Substitutions in a nanobody directed at a DUF4326 domain-containing protein

The starting design was a 122-residue nanobody that sat against a loop-rich surface of a DUF4326 domain-containing protein, touching it with all three complementarity-determining regions (CDRs). The structures were computed rather than measured, so every effect on binding should be read as a prediction drawn from them. Residues are numbered sequentially along each chain, not by an antibody scheme.

Target sequence: MGRAKERIHMAIIHSIIGSNQEPSTVVVNKYKEPYDVYIGRGSLWGNPYTVQEHGRELCIAMYEQYIRARLHQEPDLYLQLLELKGKRLGCFCKPKPCHGDVLVRLIQEYSN

Starting nanobody: QVQLQESGGGLVQPGGSLRLSCAASGFTVNKYEMYWVRQAPEKGLEWVSTINYDEGDTYYKDSVKGRFTVSRDNAKNTLYLQMNSLKPEDAAQYYCARGVYIGGGKEILEYRGQGTQVTVSS

The two are predicted to dock like this:
Amino acid sequence: MGRAKERIHMAIIHSIIGSNQEPSTVVVNKYKEPYDVYIGRGSLWGNPYTVQEHGRELCIAMYEQYIRARLHQEPDLYLQLLELKGKRLGCFCKPKPCHGDVLVRLIQEYSN
Amino acid sequence: QVQLQESGGGLVQPGGSLRLSCAASGFTVNKYEMYWVRQAPEKGLEWVSTINYDEGDTYYKDSVKGRFTVSRDNAKNTLYLQMNSLKPEDAAQYYCARGVYIGGGKEILEYRGQGTQVTVSS
Repeated sequence: MGRAKERIHMAIIHSIIGSNQEPSTVVVNKYKEPYDVYIGRGSLWGNPYTVQEHGRELCIAMYEQYIRARLHQEPDLYLQLLELKGKRLGCFCKPKPCHGDVLVRLIQEYSN
Repeated sequence: QVQLQESGGGLVQPGGSLRLSCAASGFTVNKYEMYWVRQAPEKGLEWVSTINYDEGDTYYKDSVKGRFTVSRDNAKNTLYLQMNSLKPEDAAQYYCARGVYIGGGKEILEYRGQGTQVTVSS
């Protein structure tokens, strides 16, 4: 049984997940799929670096260092990160790699 | 302070073309997701197109893909919508809008201009 989504689409797709697993945390393209939480610029989870300035690979690596440092220094941020677990994280970048992939990995890491 | 001013609409025959402009001030267009939305009589606001704040990737409503092109000129702080192969169903008041995060995982579209009217008549 997945967590109930707040969005209208949840009522439509509530079905099944089932299986008996918790829903996976995934990054989705917000223009192509429903999402639960916006993670782009302006949000708590936004990447302050740009692909245009640094290239995609370095931009993502810089984001990882940035967000890990914040998690080390801000205990409340850790709790907010765990609140993303099981949710669809809305970004515009997919299917390209983006900073949301770092968040998914960190949620997994901190959940263990 | 934030201003958005649309222009370029008009009357065109089916199959014709128009290019809309959105002059922005009070913010820098390439730092936000920028949108074109439209409203036809008796309908709510409808999303048409987006250009994002990083690499400038573009997204379109299915019914306009291949016919409309969104772009921006950062030096002029201006957003454009090139509309080709116009159909009667495209007739609407067109607005540009800025995506703004308001917390709680939520985003709104901020539009402030008067819009520009596109009319397609046979």

The binder's Tyr35, Trp47, Thr50 and Tyr59 gathered around target Tyr31, while its Asn52 and Tyr53 lay against target Phe92. Binder Asp54 hydrogen-bonded to the backbone of target Val51 and Gln52. Salt bridges joined binder Glu33 and Glu107 to target Lys30, binder Glu55 to target Arg56 and Lys96, and binder Asp57 to the same Lys96. In CDR3, Tyr101 and Gly105 met target Tyr38. This design was the first template, meaning the best design so far, from which each mutant was made and against which it was judged.

The first mutant, Y53W with Y101T and G105R, was expected to reduce affinity. Binder Tyr53 had touched target Arg41 and Phe92, Tyr101 had covered target Tyr38, Gly42 and Ser43, and Gly105 had shared a backbone hydrogen bond with target Tyr38. The mutant could not be placed reliably, so which contacts suffered was unknown.

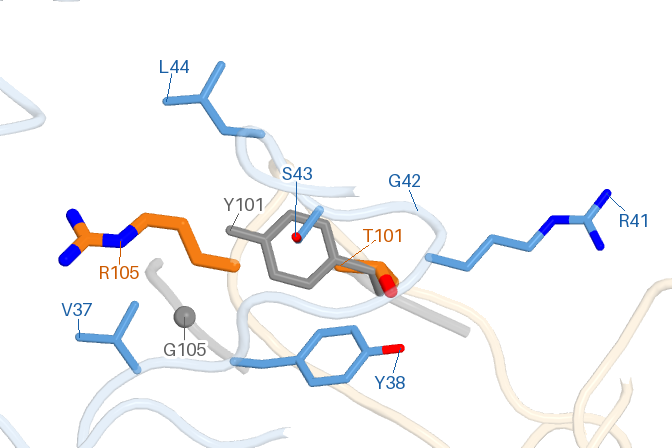
Y101T and G105R near target Tyr38, Gly42 and Ser43, with old side chains in gray, new ones in orange and target residues in blue. These views use one predicted model apiece and draw its polar contacts as dashes; the text follows the consensus of the predictions, so the two can differ.

For Y53L, E55R and Y59W together, the predicted effect was negative. No dependable pose emerged, but E55R put a positive charge where glutamate had paired with target Arg56 and Lys96. Repulsion was plausible, although the two tyrosines beside target Phe92 had also been replaced.

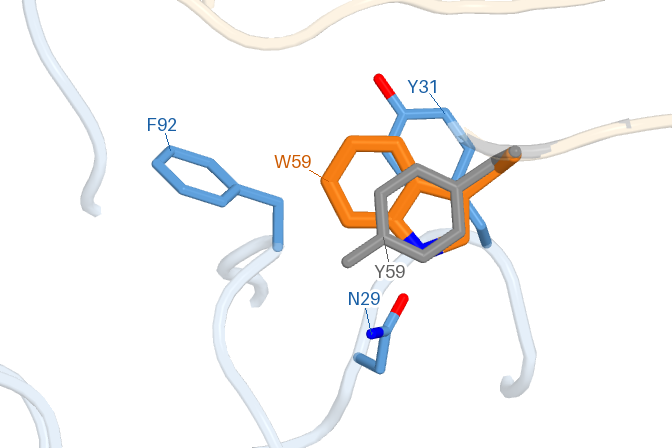
Y59W laid onto the template's pose, beside target Asn29, Tyr31 and Phe92.

Combining Y35A, D54G and D57E was expected to hurt binding. The first two substitutions removed side chains that had hydrogen-bonded to target Lys30 and Tyr31 and to the target backbone at Val51 and Gln52. The third lengthened a partner of target Lys96. The resulting pose was too uncertain to separate their effects.

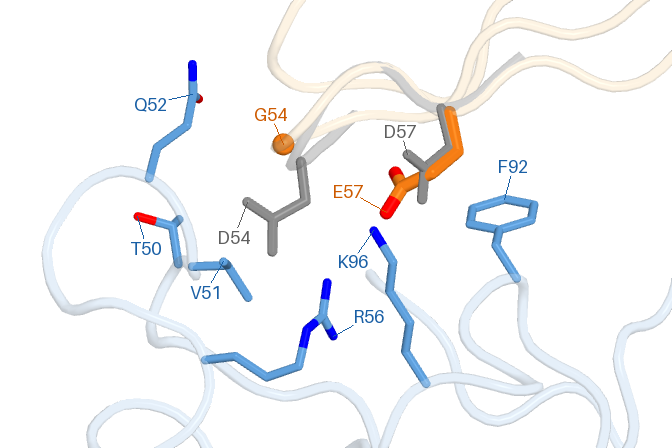
D54G and D57E with target Val51, Gln52, Arg56 and Lys96.

The mutant carrying N52L, E55W and Y101W was expected to have reduced affinity. Tryptophan at binder position 55 could not supply the salt bridges to target Arg56 and Lys96, and the other substitutions altered surfaces facing target Phe92 and Tyr38. Lost charge or added bulk might have mattered, but no trustworthy pose showed which.

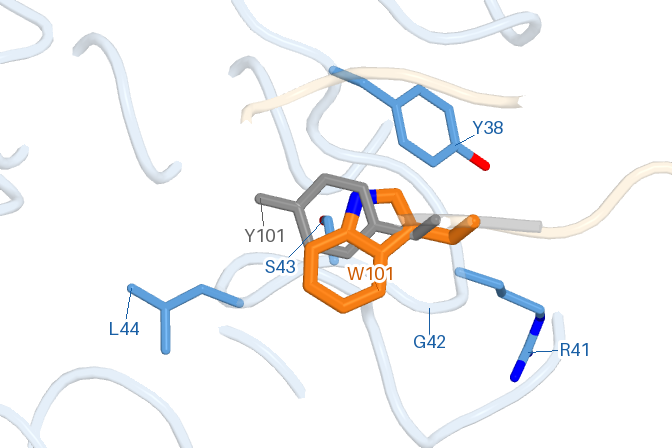
Y101W beside target Tyr38, Gly42 and Ser43.

K31R paired with G99L had a negative predicted effect. Binder Lys31 had only grazed target Arg41, and binder Gly99 had made no lasting contact. The old contacts thus offered no explanation, and the mutant's placement was unresolved.

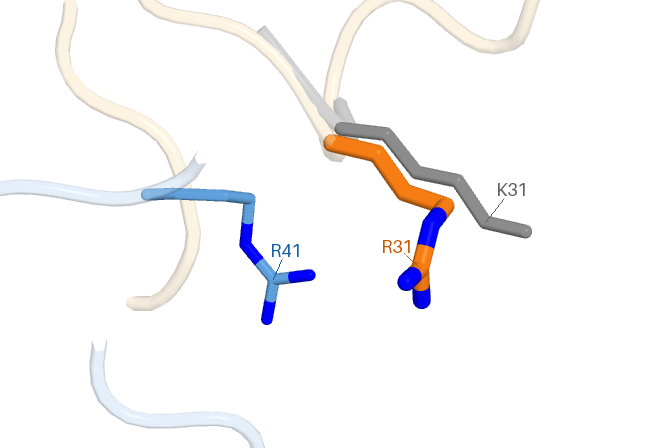
K31R next to target Arg41.

D54Y alone was expected to hurt binding. The small aspartate had fitted against target Thr50 and Val51 while hydrogen-bonding to the neighboring backbone. A bulky ring probably could not reproduce that arrangement, although the mutant gave no reliable pose to confirm this.

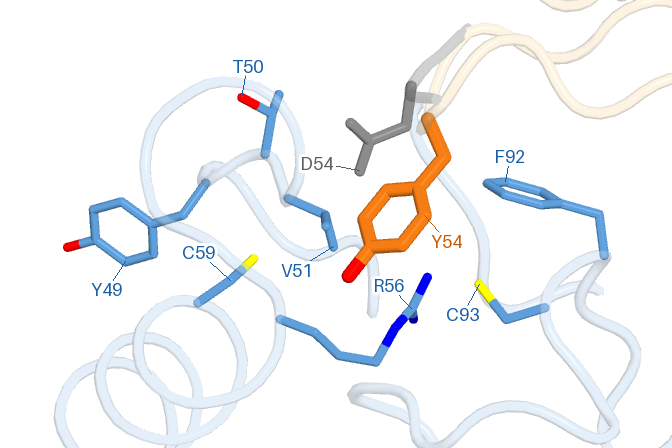
D54Y laid onto the template's pose, among target Thr50, Val51, Arg56 and Phe92.

T28P was expected to leave affinity about the same. Neither residue at this CDR1 position held a steady contact. Elsewhere, binder Glu33 gained packing against target Phe92, while binder Lys31 approached the like charge of target Arg41. These changes may have offset each other, and the proline was not kept.

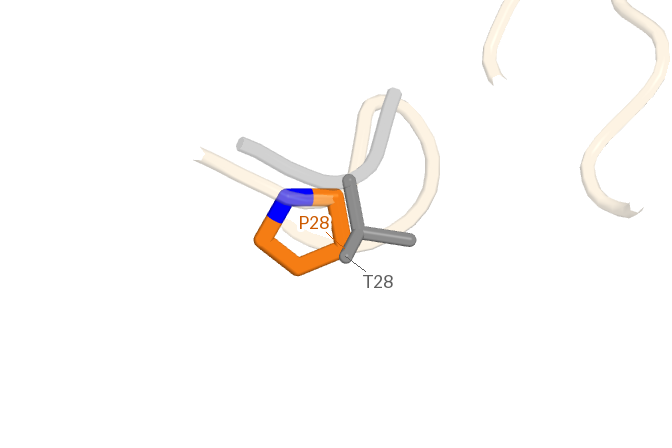
T28P, with no target residue near enough to be drawn.

With E33D, Y35F and D54A, the predicted effect was negative. The substitutions shortened the acid that reached target Lys30, removed the hydroxyl directed at target Lys30 and Tyr31, and deleted the carboxylate beside target Val51. Even modest changes can break polar contacts, which depend on exact distances, but the new pose was too doubtful to show this.

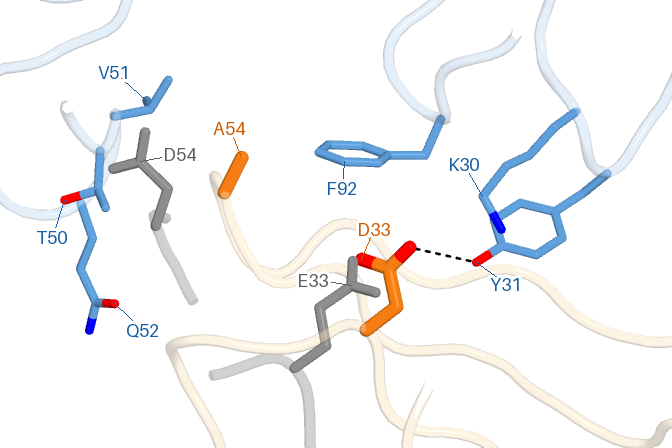
D54A and E33D with target Lys30, Tyr31, Val51 and Gln52.

N52E together with Y59F was expected to enhance affinity greatly. Binder Glu52 rested against target Phe92, as asparagine had. Binder Phe59 gave up the tyrosine's hydrogen bond to the Phe92 backbone and packed against both target Tyr31 and Phe92, and binder Glu33 also gained contact with Phe92. A plain ring may have suited this aromatic patch, and an extra acid the basic residues around it, but neither substitution was tested alone. This mutant became the template.

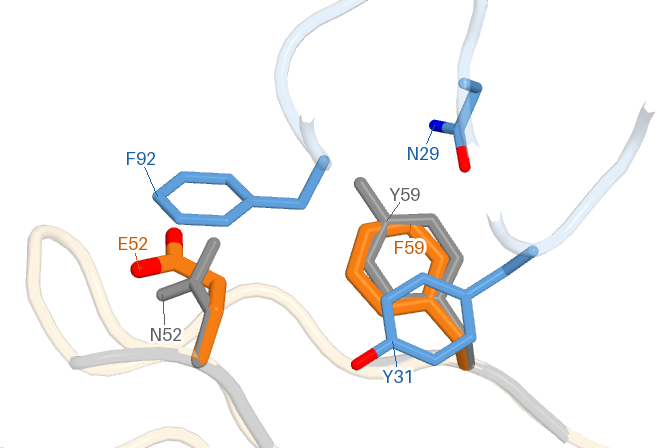
Y59F and N52E near target Asn29, Tyr31 and Phe92, with the old binder laid onto the new pose.

T50W with E110W was expected to hurt binding severely. Binder Thr50 had lain against target Tyr31, whereas binder Glu110 had no stable partner. Tryptophan may have overfilled the space around Tyr31, though no convincing pose was found.

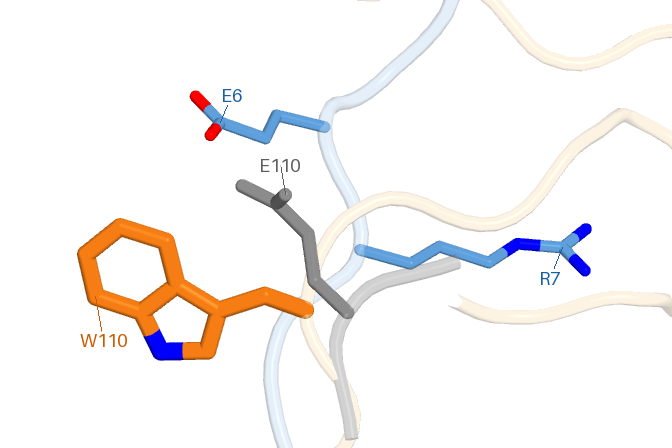
E110W laid onto the template's pose, near target Glu6 and Arg7.

The predicted effect of Y35R and D54G was strongly negative. Binder Arg35 still hydrogen-bonded to target Tyr31, but it lost the ring packing and brought a positive charge close to target Lys30. Binder Gly54 made only a backbone hydrogen bond to target Gln52, giving up the aspartate's contacts with target Thr50, Val51 and Phe92. Both changes probably contributed.

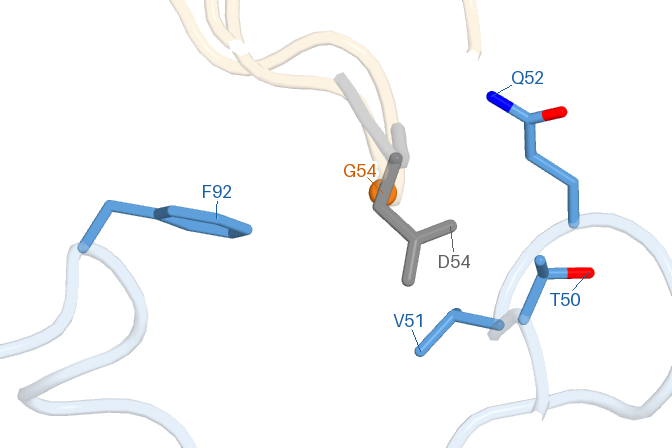
D54G with target Thr50, Val51, Gln52 and Phe92.

A mutant combining F59S, E107W and Y111Q was expected to have sharply reduced affinity. It lacked both the ring that had spanned target Tyr31 and Phe92 and one of the acids paired with target Lys30. Binder Tyr111 had made no persistent contact. Either loss could have been costly, but the new arrangement remained uncertain.

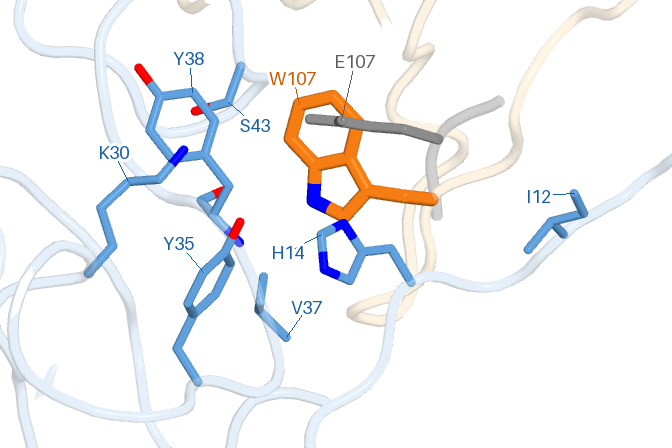
E107W near target Lys30, Tyr35 and Tyr38.

On its own, D54L was expected to reduce affinity greatly. Leucine still touched target Val51 and Phe92, but it lost target Thr50 and the hydrogen bonds to the target backbone. Leucine branches much as aspartate does, so this result, with D54Y, suggested that the site needed a compact polar group and that hydrophobic contact could not replace it.

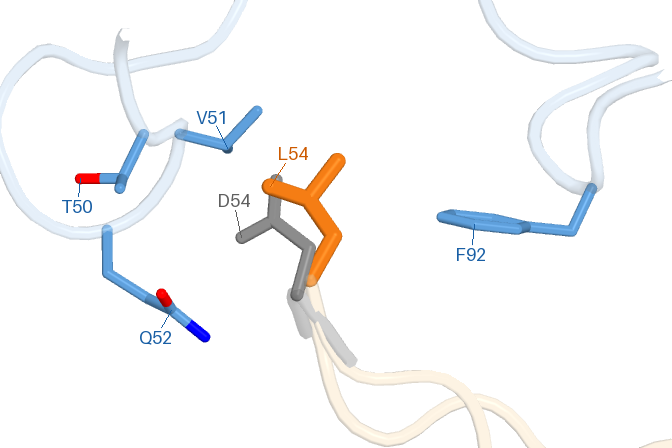
D54L beside target Thr50, Val51, Gln52 and Phe92.

For D57Y with Y101H, the predicted effect was large and negative. Binder Tyr57 traded a salt bridge to target Lys96 for hydrogen bonds to target Arg56 and Lys96 and contact with Phe92. Binder His101 kept target Tyr38 and Gly42, lost Ser43 and bonded to the Arg41 backbone. The nanobody shifted, and its Glu55 also lost the bridge to target Lys96. The new contacts apparently did not make up for that lysine losing its salt bridges.

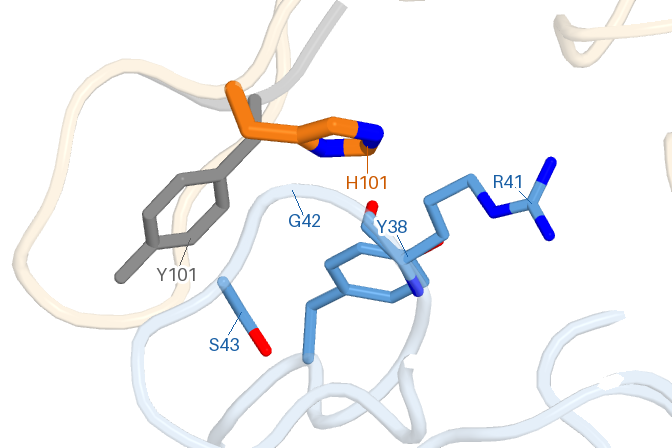
Y101H with target Tyr38, Arg41, Gly42 and Ser43.

K31Y and Y53Q in combination were expected to reduce affinity substantially. Binder Lys31 had merely brushed target Arg41, whereas binder Tyr53 had bonded to that residue's backbone and lain against both it and target Phe92. Glutamine can form hydrogen bonds but lacks a broad ring face, so lost packing was a possible cause. Without a reliable pose, neither substitution could be singled out.

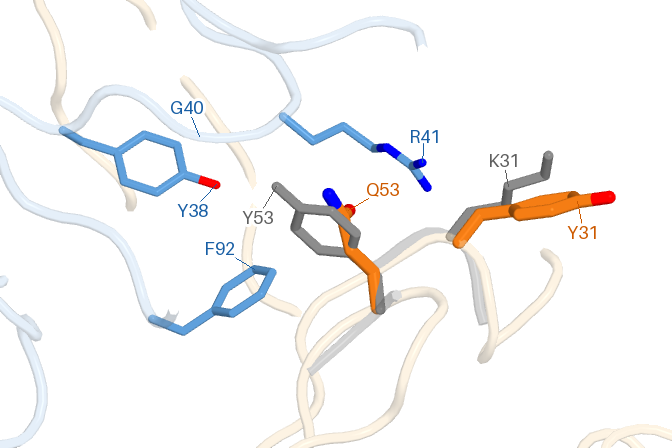
Y53Q and K31Y laid onto the template's pose, near target Tyr38, Gly40, Arg41 and Phe92.

Together, F59Y, E107R and L109R were expected to hurt binding badly. Binder Tyr59 regained its bond to the backbone of target Phe92, but Arg107 lost the glutamate's contacts with target Lys30 and Tyr38, and position 109 had no steady partner before or after. As the pose moved, binder Thr50 gained a hydrogen bond to target Tyr31, binder Tyr35 let go of that residue, and binder Glu55 left target Val51. Charge reversal beside target Lys30 was a likely cause, though it was not isolated.

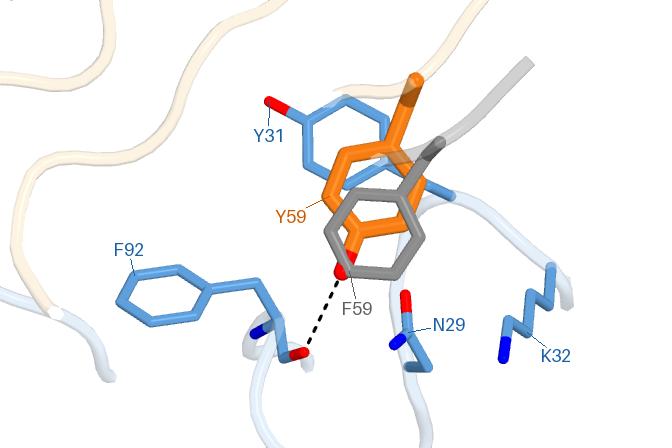
F59Y beside target Asn29, Tyr31, Lys32 and Phe92.

L109R by itself was expected to help binding. Neither leucine nor arginine at this CDR3 position touched the target consistently, so the contacts did not explain the gain. The result did suggest that the preceding mutant had suffered from F59Y, E107R or both. Arg109 was carried into the template.

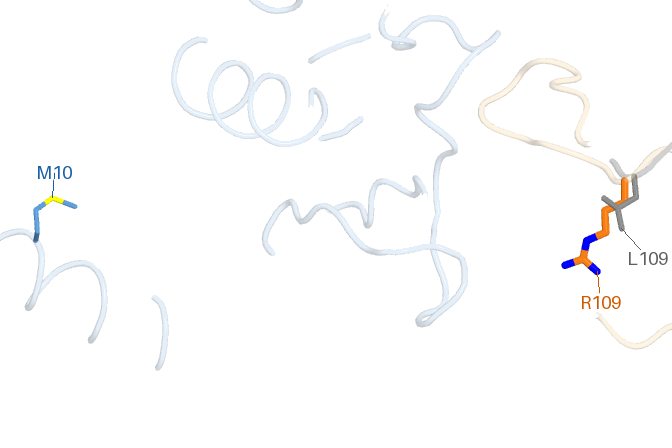
L109R near target Met10.

For K31E, Y101S and E110D, the predicted effect was positive. Binder Glu31 hydrogen-bonded through its backbone to target Arg41, as lysine had in the template, and its negative charge may have been more welcome beside that arginine. Binder Ser101 lost target Ser43 but stayed against Tyr38 and Gly42 and added a hydrogen bond to the Gly42 backbone. Position 110 still had no lasting partner, while binder Glu107 gained a hydrogen bond to target Tyr35. The credit could not be divided, and all three substitutions entered the template.

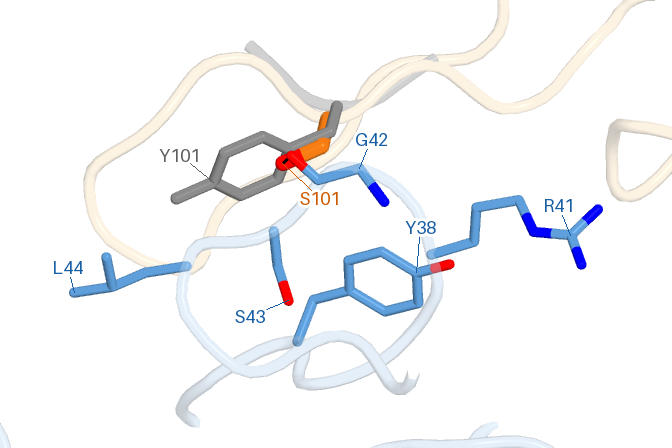
Y101S with target Tyr38, Arg41, Gly42 and Ser43.

D57E with S101M was expected to reduce affinity. The longer binder Glu57 kept the salt bridge to target Lys96, but binder Glu55 lost its own. Binder Met101 reached target Ser43 while giving up the hydrogen bond to Gly42, and binder Glu107 no longer bonded to target Tyr35. The added packing apparently did not repay the lost polar contacts, and neither substitution was kept.

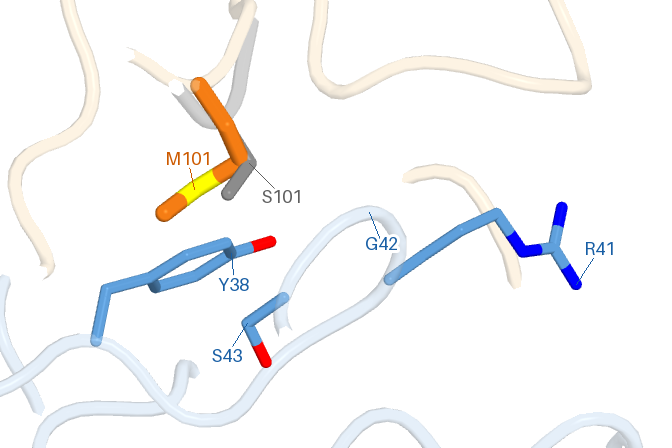
S101M beside target Tyr38, Arg41, Gly42 and Ser43.

The best design therefore carried K31E, N52E, Y59F, Y101S, L109R and E110D. It was predicted to bind far better than the starting nanobody, and its interface was modeled with confidence.

Final nanobody: QVQLQESGGGLVQPGGSLRLSCAASGFTVNEYEMYWVRQAPEKGLEWVSTIEYDEGDTFYKDSVKGRFTVSRDNAKNTLYLQMNSLKPEDAAQYYCARGVSIGGGKEIRDYRGQGTQVTVSS

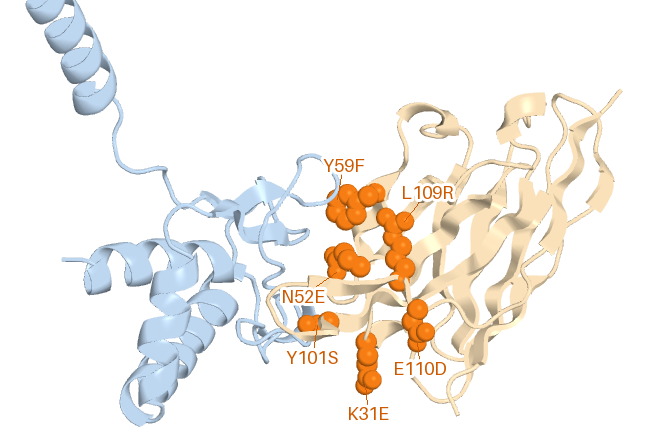
The whole final complex, with the target in pale blue, the binder in pale orange and the side chains that differ from the start as orange spheres.

The predictions favored a binder that met the target's aromatic residues with rings and its basic residues with acids. Binder Tyr35, Trp47, Thr50, Tyr53 and Phe59 covered the patch formed by target Tyr31 and Phe92, with Phe59 and Glu52 favored as a pair. Binder Glu33 and Glu107 held target Lys30, while binder Glu55 and Asp57 served the site at target Arg56 and Lys96. Position 54 did best with aspartate, compact and able to hydrogen-bond to the target backbone. Beside target Tyr38, binder Gly105 supplied a backbone bond, and a small polar Ser101 was favored in company with Glu31 and Asp110. Binder Arg109 was expected to help without any steady contact. The predictions argued against hydrophobic residues at position 54 and, less directly because the substitutions came in groups, against positive charges at 35, 55 or 107, bulky rings at 50, 55, 57 or 107, and removal of the rings at 35, 53 or 59.